Side-chain changes in a nanobody designed against an AraC-like regulator

The target is the HTH araC/xylS-type domain of a putative AraC-like transcription regulator from Streptomyces antibioticus.

Target sequence: ASALTFLHRDPAHSWTVAELASAAAVSRSTLAARFKATVGQGPLEYLTRWRIELTARQLREGSAPLAAIAHSVGYGSESALSVAFKRVLGMNPGDYRKH

Starting nanobody, numbered sequentially along the chain: QLQLVESGGGLVQAGGSLRLSCTASGFKFYMGWFRQGPGKEREFVASIRTLLLSTNYADSVKGRFTISRDNAKNTLYLQMNSLKSEDTAVYYCAATSMLFRDGYLRESDADYWGKGTRVTVSS

Modelled complex:
Amino acid sequence: ASALTFLHRDPAHSWTVAELASAAAVSRSTLAARFKATVGQGPLEYLTRWRIELTARQLREGSAPLAAIAHSVGYGSESALSVAFKRVLGMNPGDYRKH
Amino acid sequence: QLQLVESGGGLVQAGGSLRLSCTASGFKFYMGWFRQGPGKEREFVASIRTLLLSTNYADSVKGRFTISRDNAKNTLYLQMNSLKSEDTAVYYCAATSMLFRDGYLRESDADYWGKGTRVTVSS
């Protein structure tokens, strides 16, 4: 749907459910229902996983410092990204890069 | 801690249907199903890239099997229709937390394996 397009094109933006629903021209309840039907989870949990996938790709494909990656995917700090990364994938970004 | 738990195996007549489930602990970038028939090597059945739910299938099951995932429940499904005796096997759920360039899960890339669930297709 169009909401997925917004998240994919601008993952660094500080999306809220209200803002994403407005951008996609649907109600909040319609947005939530469509996300659950399409990708099986809510839009903000989807955004978190997308940011972590983008992070994992950058860790495997390059040498950018974690702080730069954090800002590029929408985290305010390297620490915030690291906490989210470990919560989602069960390992630290540094360990992921070295594997 | 158990990373992958399968269920749904059983005995079914040829032409019938069965749905396998696999519940994962935590997010995995790729999940899939492999199977090992009597006297055979374990072979790829289907895989899914979990974020966008994009799928790949072995040629032998295309059109008959459907892989899907409920990301809210961290549960992978394999819907098996038009079952044949050749589908008799132990079916294994597999996954990895590593992101690869390829669009599907290879056996050598899987970090986590379930214990398997037996499917027997009677003629």

All structures and binding outcomes described here are computed predictions, not measurements.

The first design, with the binder change S97->V, ranks higher than the start and becomes the working design. Serine only grazes target L89 and Y96, whereas valine rests against Y96 and makes a backbone hydrogen bond to it. A branched, nonpolar side chain probably suits this hydrophobic patch better than a small hydroxyl group does.

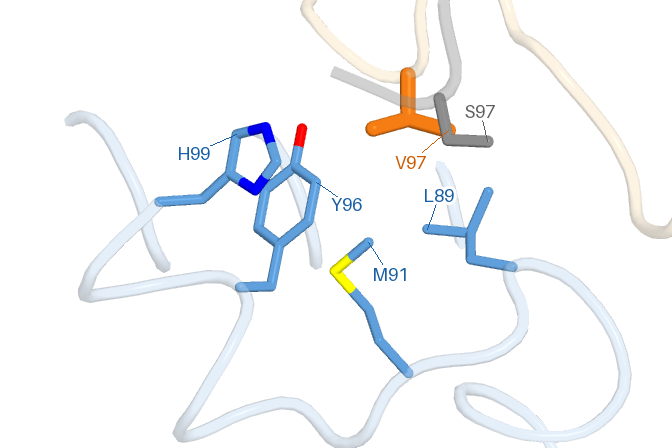
S97->V near target L89, M91, Y96 and H99, with the old side chain in gray, the new one in orange and target residues in blue. Here and below, any dashes link polar atoms that lie close in one sampled model; the text follows the consensus of the predictions, so the two can differ.

R49->N + D111->S is strongly disfavored by the calculation. Binder R49 forms a salt bridge with target E53, while binder D111 hardly reaches target H99. The variant cannot be placed reliably on the target. Losing the charge pair is a plausible cause, although the two changes are not tested separately.

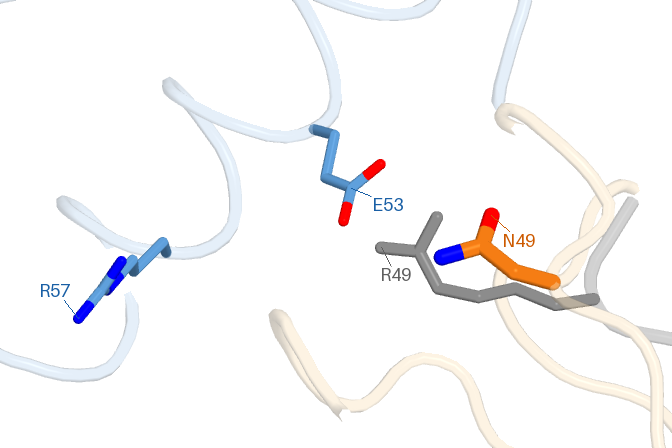
Binder R49->N with target E53 and R57.

M98->R + F100->P ranks higher, and both changes are carried forward. Methionine lies against target Y96 and H99, and arginine keeps only H99. Phenylalanine has no stable target contact, and proline just brushes target R60. These contacts do not explain the gain, though proline might help by restricting the loop's flexibility.

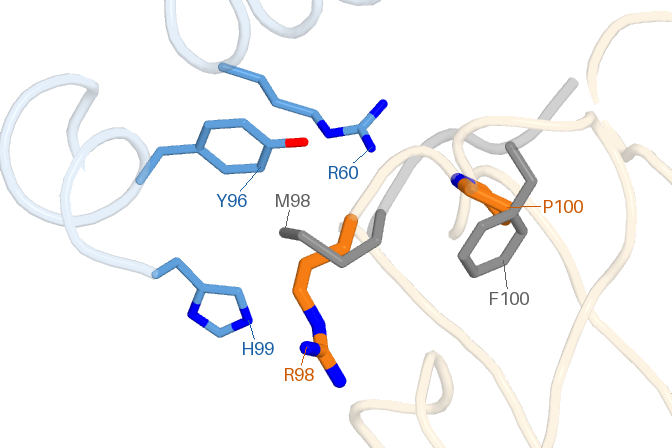
M98->R + F100->P beside target R60, Y96 and H99.

With F27->E + L99->Y, the design ranks far lower and has no dependable binding mode. In the working design, binder F27 lies against target R49 and V88, and binder L99 sits on the target helix bearing E53, A56 and R57. Glutamate removes an aromatic surface and tyrosine may be too bulky for the leucine site, so either could be responsible.

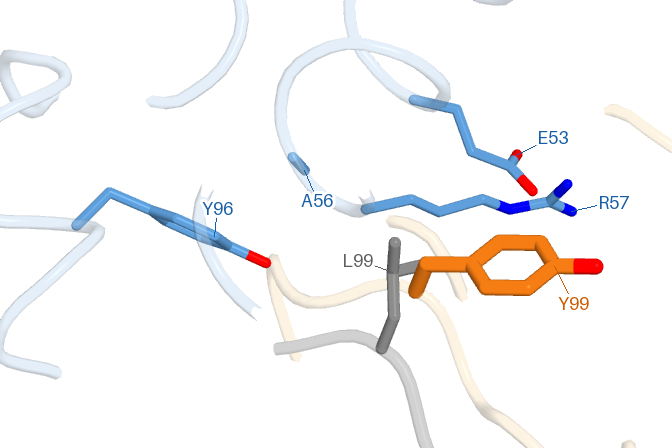
L99->Y, with the variant overlaid on the earlier design's pose, near target E53, A56, R57 and Y96.

The calculation favors R98->M + R101->H, which becomes the working design. The restored methionine again reaches target Y96 as well as H99. Histidine lightly touches target R60 and E61, where binder R101 has no lasting contact. Elsewhere, binder F27 gains contact with target L89, and binder L99 gains a backbone hydrogen bond to target Y96. The loop may be better seated, but neither change can be credited alone.

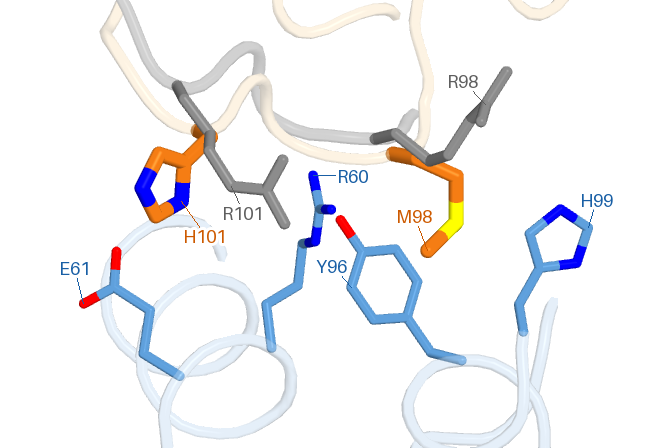
R98->M + R101->H with target R60, E61, Y96 and H99.

R49->Q + L99->R ranks far below the working design, and its placement on the target is uncertain. Neutral glutamine cannot reproduce the salt bridge to target E53. Arginine at binder position 99 would bring a positive charge near target R57 and R60, in place of a leucine that fits against the helix. Both effects could contribute.

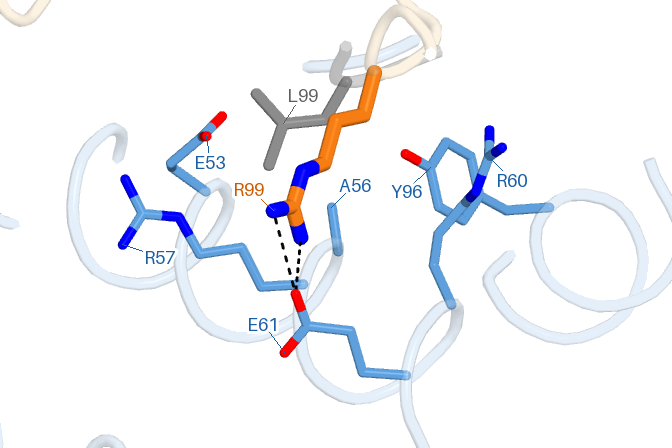
L99->R among target E53, A56, R57, R60, E61 and Y96.

L53->G + M98->R leaves the ranking about the same and is not adopted. Glycine gives up the contact with target V39, and arginine trades packing against target Y96 and H99 for a position near the like-charged target R60. Binder L99 loses its backbone hydrogen bonds, and binder F27 loses target L89. New hydrogen bonds may compensate, one joining the backbones of binder F27 and target V88, another linking binder R69 to the backbone of target V39.

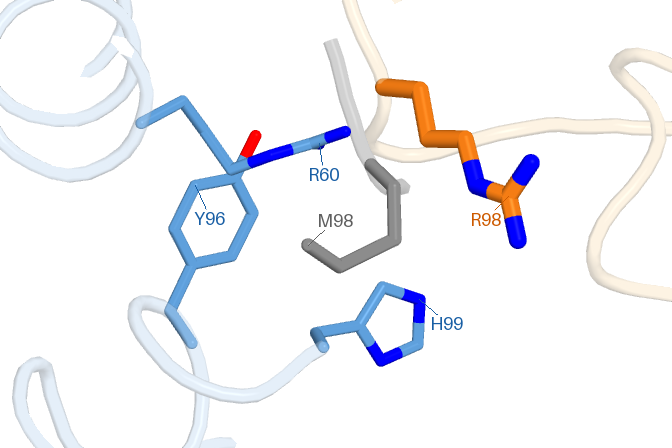
M98->R near target R60, Y96 and H99.

The calculation strongly disfavors F27->N + V97->R and finds no reliable arrangement for the complex. Binder F27 and V97 both touch target L89 in the working design, and F27 also covers target R49 and V88. A small amide and a long, charged side chain are probably poor partners for this largely nonpolar surface, though their separate effects are unknown.

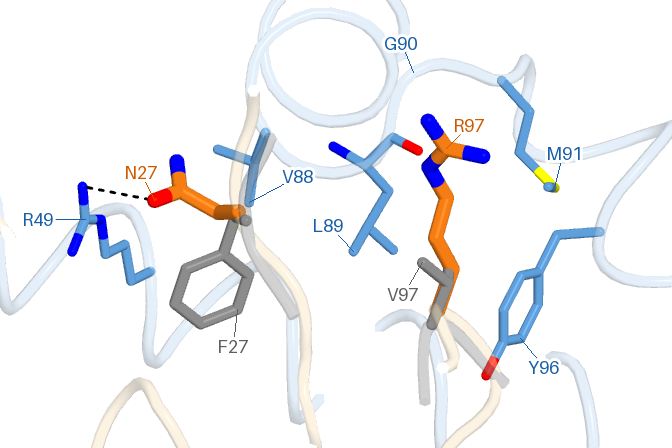
F27->N + V97->R with target R49, V88, L89, G90, M91 and Y96.

R49->K ranks about level with the working design, which keeps its arginine. Lysine preserves the salt bridge to target E53 and avoids the close approach to positively charged target R57. This suggests that binder position 49 needs a positive charge within reach of the glutamate more than it needs arginine's particular shape.

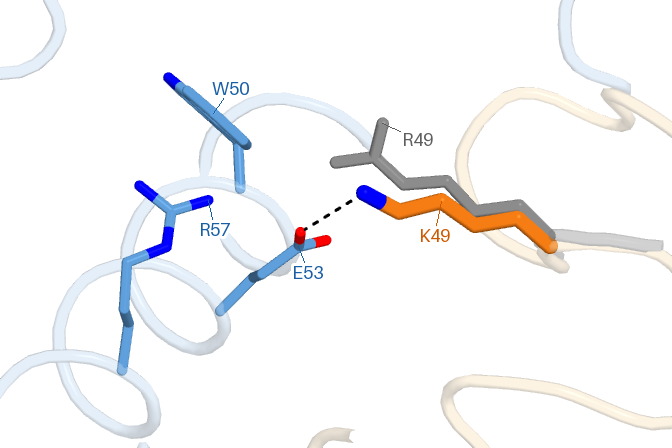
Binder R49->K beside target W50, E53 and R57.

K28->S + V97->S ranks much lower. Neither residue at binder position 28 makes a persistent target contact. At position 97, serine retains the backbone hydrogen bond to target Y96 but loses valine's contact with target L89. Together with the first design, this points to the value of nonpolar packing there, although an indirect effect of removing the lysine cannot be excluded.

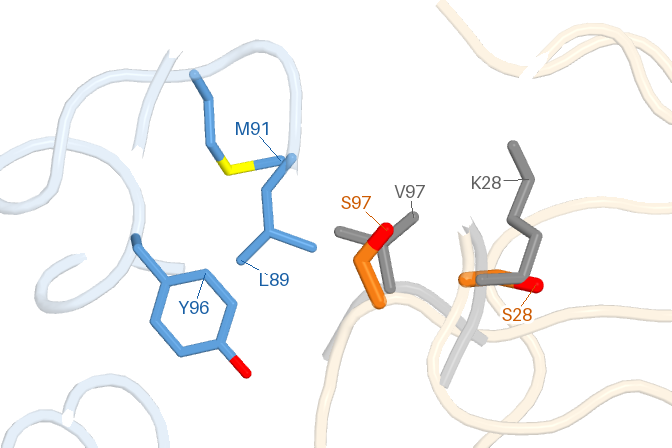
K28->S + V97->S with target L89, M91 and Y96.

F27->R + L99->I is heavily disfavored, and the prediction yields no trustworthy interface. Arginine would put a positive charge where the phenyl ring meets target R49, V88 and L89. Isoleucine is as hydrophobic as leucine but branches closer to the backbone, which may spoil the fit around target A56. The pairing leaves open whether isoleucine alone would be tolerated.

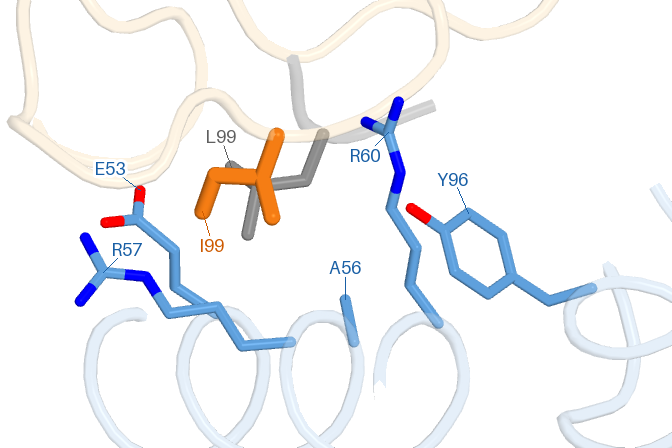
L99->I near target E53, A56, R57, R60 and Y96.

The design carrying L52->G ranks lower. Binder L52 lies against target H8 and Y46, while glycine keeps only a faint contact with Y46. The penalty may reflect lost packing against these rings, a more flexible backbone, or both.

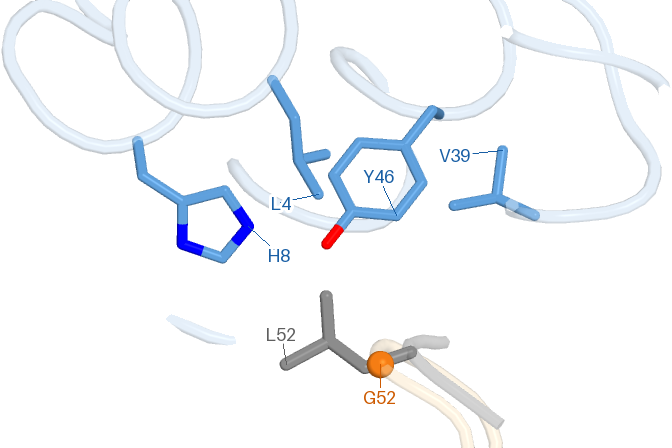
L52->G with target L4, H8, V39 and Y46.

L52->I makes little difference to the ranking, and leucine stays. Isoleucine loses target H8 but still rests on target Y46, and binder N71 gains a hydrogen bond to the backbone of target G40. Set beside the glycine result, this suggests that hydrophobic bulk against Y46 matters more than its exact shape.

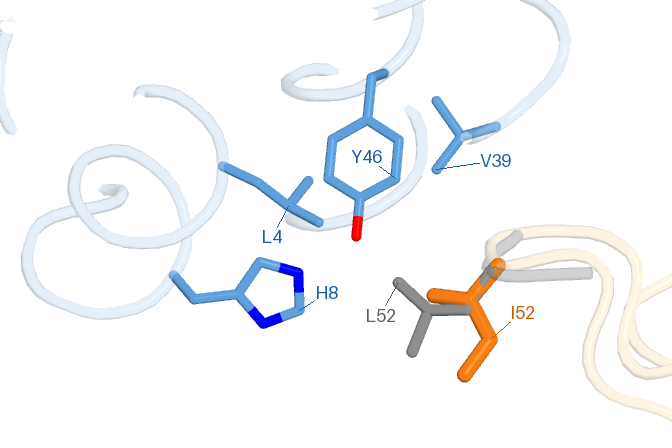
L52->I with target L4, H8, V39 and Y46.

For L52->H + L99->V, the ranking is far lower. Histidine maintains the contacts with target H8 and Y46 and adds a hydrogen bond to Y46. Valine still meets target E53 and R57, but loses A56 and the backbone hydrogen bonds to target R60 and Y96. The visible losses are thus at binder position 99, although a cost from histidine is not ruled out.

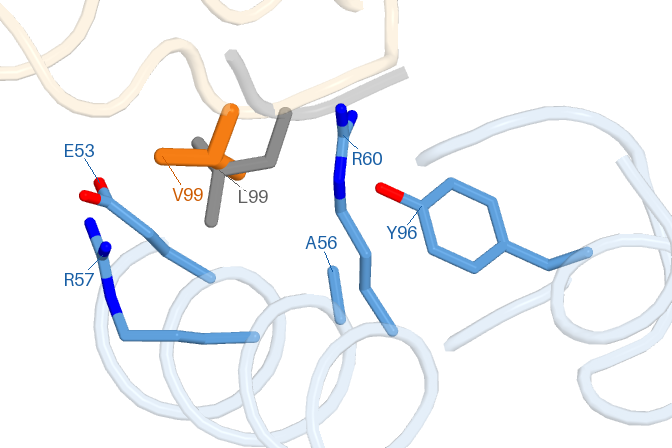
L99->V beside target E53, A56, R57, R60 and Y96.

F27->Y + P100->D is neither favored nor disfavored, so the working design stands. Tyrosine keeps the ring's contacts with target R49, V88 and L89, and adds a hydrogen bond to target E53 and a backbone one to V88. Binder position 100 has no stable contact with either side chain. Binder V97 gains packing against target Y96, but binder N71 loses target G40 and binder M98 loses target Y96 and H99, so gains and losses may cancel.

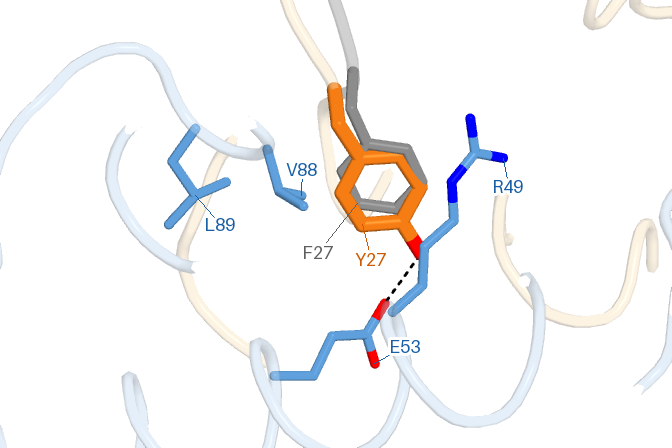
F27->Y among target R49, E53, V88 and L89.

M98->R + L99->G is strongly disfavored by the calculation. Arginine only skims target R60 and Y96, in place of methionine's packing against Y96 and H99. Glycine loses leucine's contacts with target E53, A56 and R57 along with its backbone hydrogen bonds. Since earlier designs carry R98 without ranking lower, removal of the leucine is the likelier cause, though it is not tested alone.

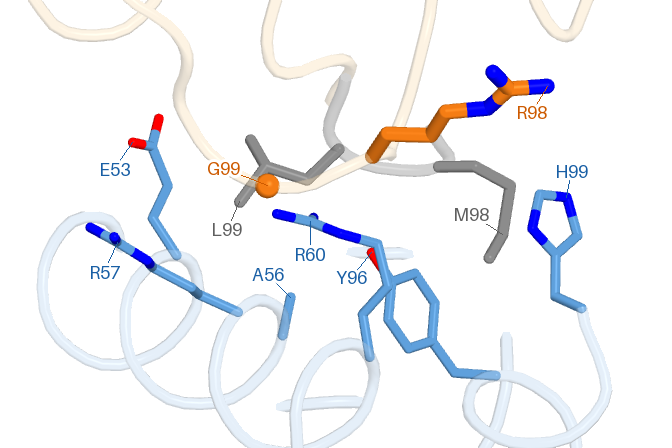
M98->R + L99->G with target E53, A56, R57, R60, Y96 and H99.

L53->Q + P100->L ranks lower. Glutamine stays against target V39 and adds a hydrogen bond to its backbone, while leucine, like proline, finds no consistent partner on the target. Elsewhere, binder F27 loses target L89, binder N71 loses target G40, and binder L99 loses its hydrogen bond to target Y96. These scattered losses may outweigh the new bond, and either change could underlie them.

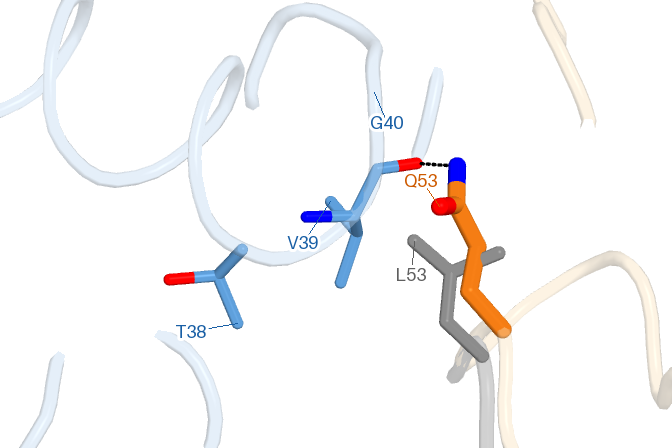
L53->Q near target T38, V39 and G40.

The calculation disfavors L53->V. The shorter side chain no longer holds contact with target V39, and the neighboring binder L52 comes away from target Y46, although binder H101 now leans on target R60. The earlier design with glycine at position 53 also loses this position's V39 contact yet holds its rank, so the disturbance at Y46 may be the better explanation.

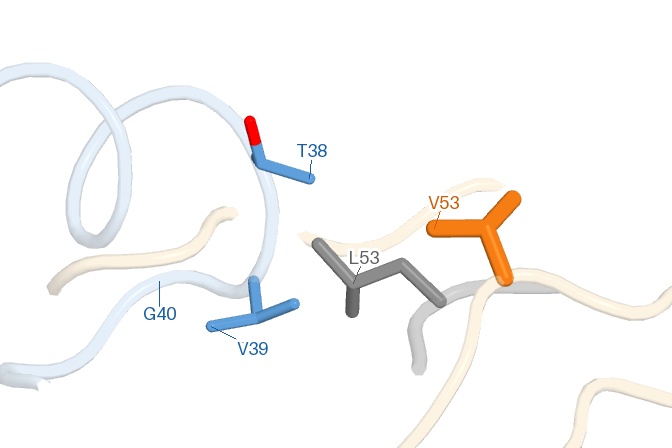
L53->V near target T38, V39 and G40.

F29->V ranks far lower than the working design. The ring of binder F29 spans target E53, A56 and L89, whereas valine makes only glancing contact with E53 and L89. Binder L52 also loses its packing against target Y46. Valine is nonpolar but appears too small to fill this space between target helices.

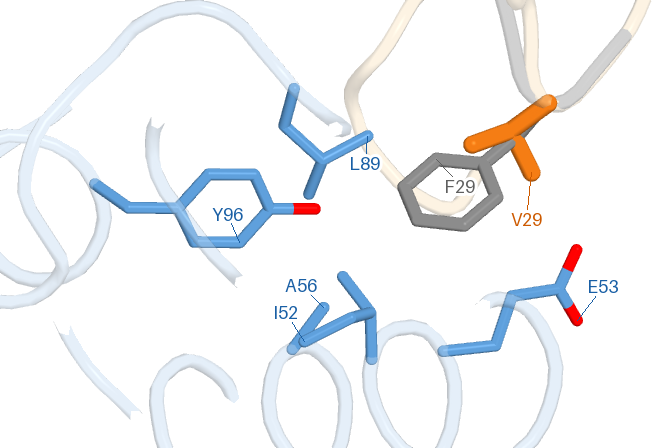
F29->V with target I52, E53, A56, L89 and Y96.

The best design overall is the fifth, which differs from the start by S97->V + F100->P + R101->H. It ranks far higher than the start, and its interface is predicted with confidence.

Final sequence: QLQLVESGGGLVQAGGSLRLSCTASGFKFYMGWFRQGPGKEREFVASIRTLLLSTNYADSVKGRFTISRDNAKNTLYLQMNSLKSEDTAVYYCAATVMLPHDGYLRESDADYWGKGTRVTVSS

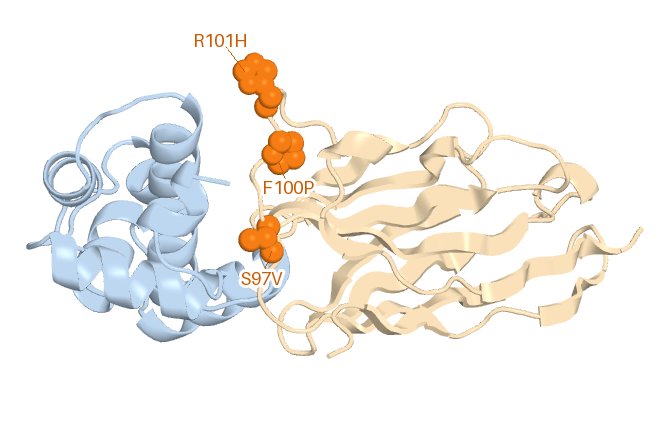
The whole final complex, with the target in pale blue, the binder in pale orange and side chains that differ from the start as orange spheres.

The predictions favor a binder that covers the target surface around A56, V88, L89 and Y96 with well-fitted nonpolar side chains. Single changes support a large residue such as phenylalanine at binder position 29, and valine over serine at 97. Paired changes suggest an aromatic ring at 27, either phenylalanine or tyrosine, and leucine at 99, where every design with a replacement ranks far lower. Beside this patch, arginine or lysine at binder position 49 supplies a positive partner for target E53.

Elsewhere, the calculation favors leucine or isoleucine at binder position 52 against target Y46, and leucine over valine at 53. Binder position 98 accepts methionine or arginine, and P100 and H101 are favored together despite little direct contact. The changes to avoid, on these predictions, are shrinking binder residues 29, 52 or 99, neutralizing 49, and placing charged or small polar side chains at 27, 97 or 99. An added hydrogen bond does not reliably improve predicted binding when packing is lost elsewhere.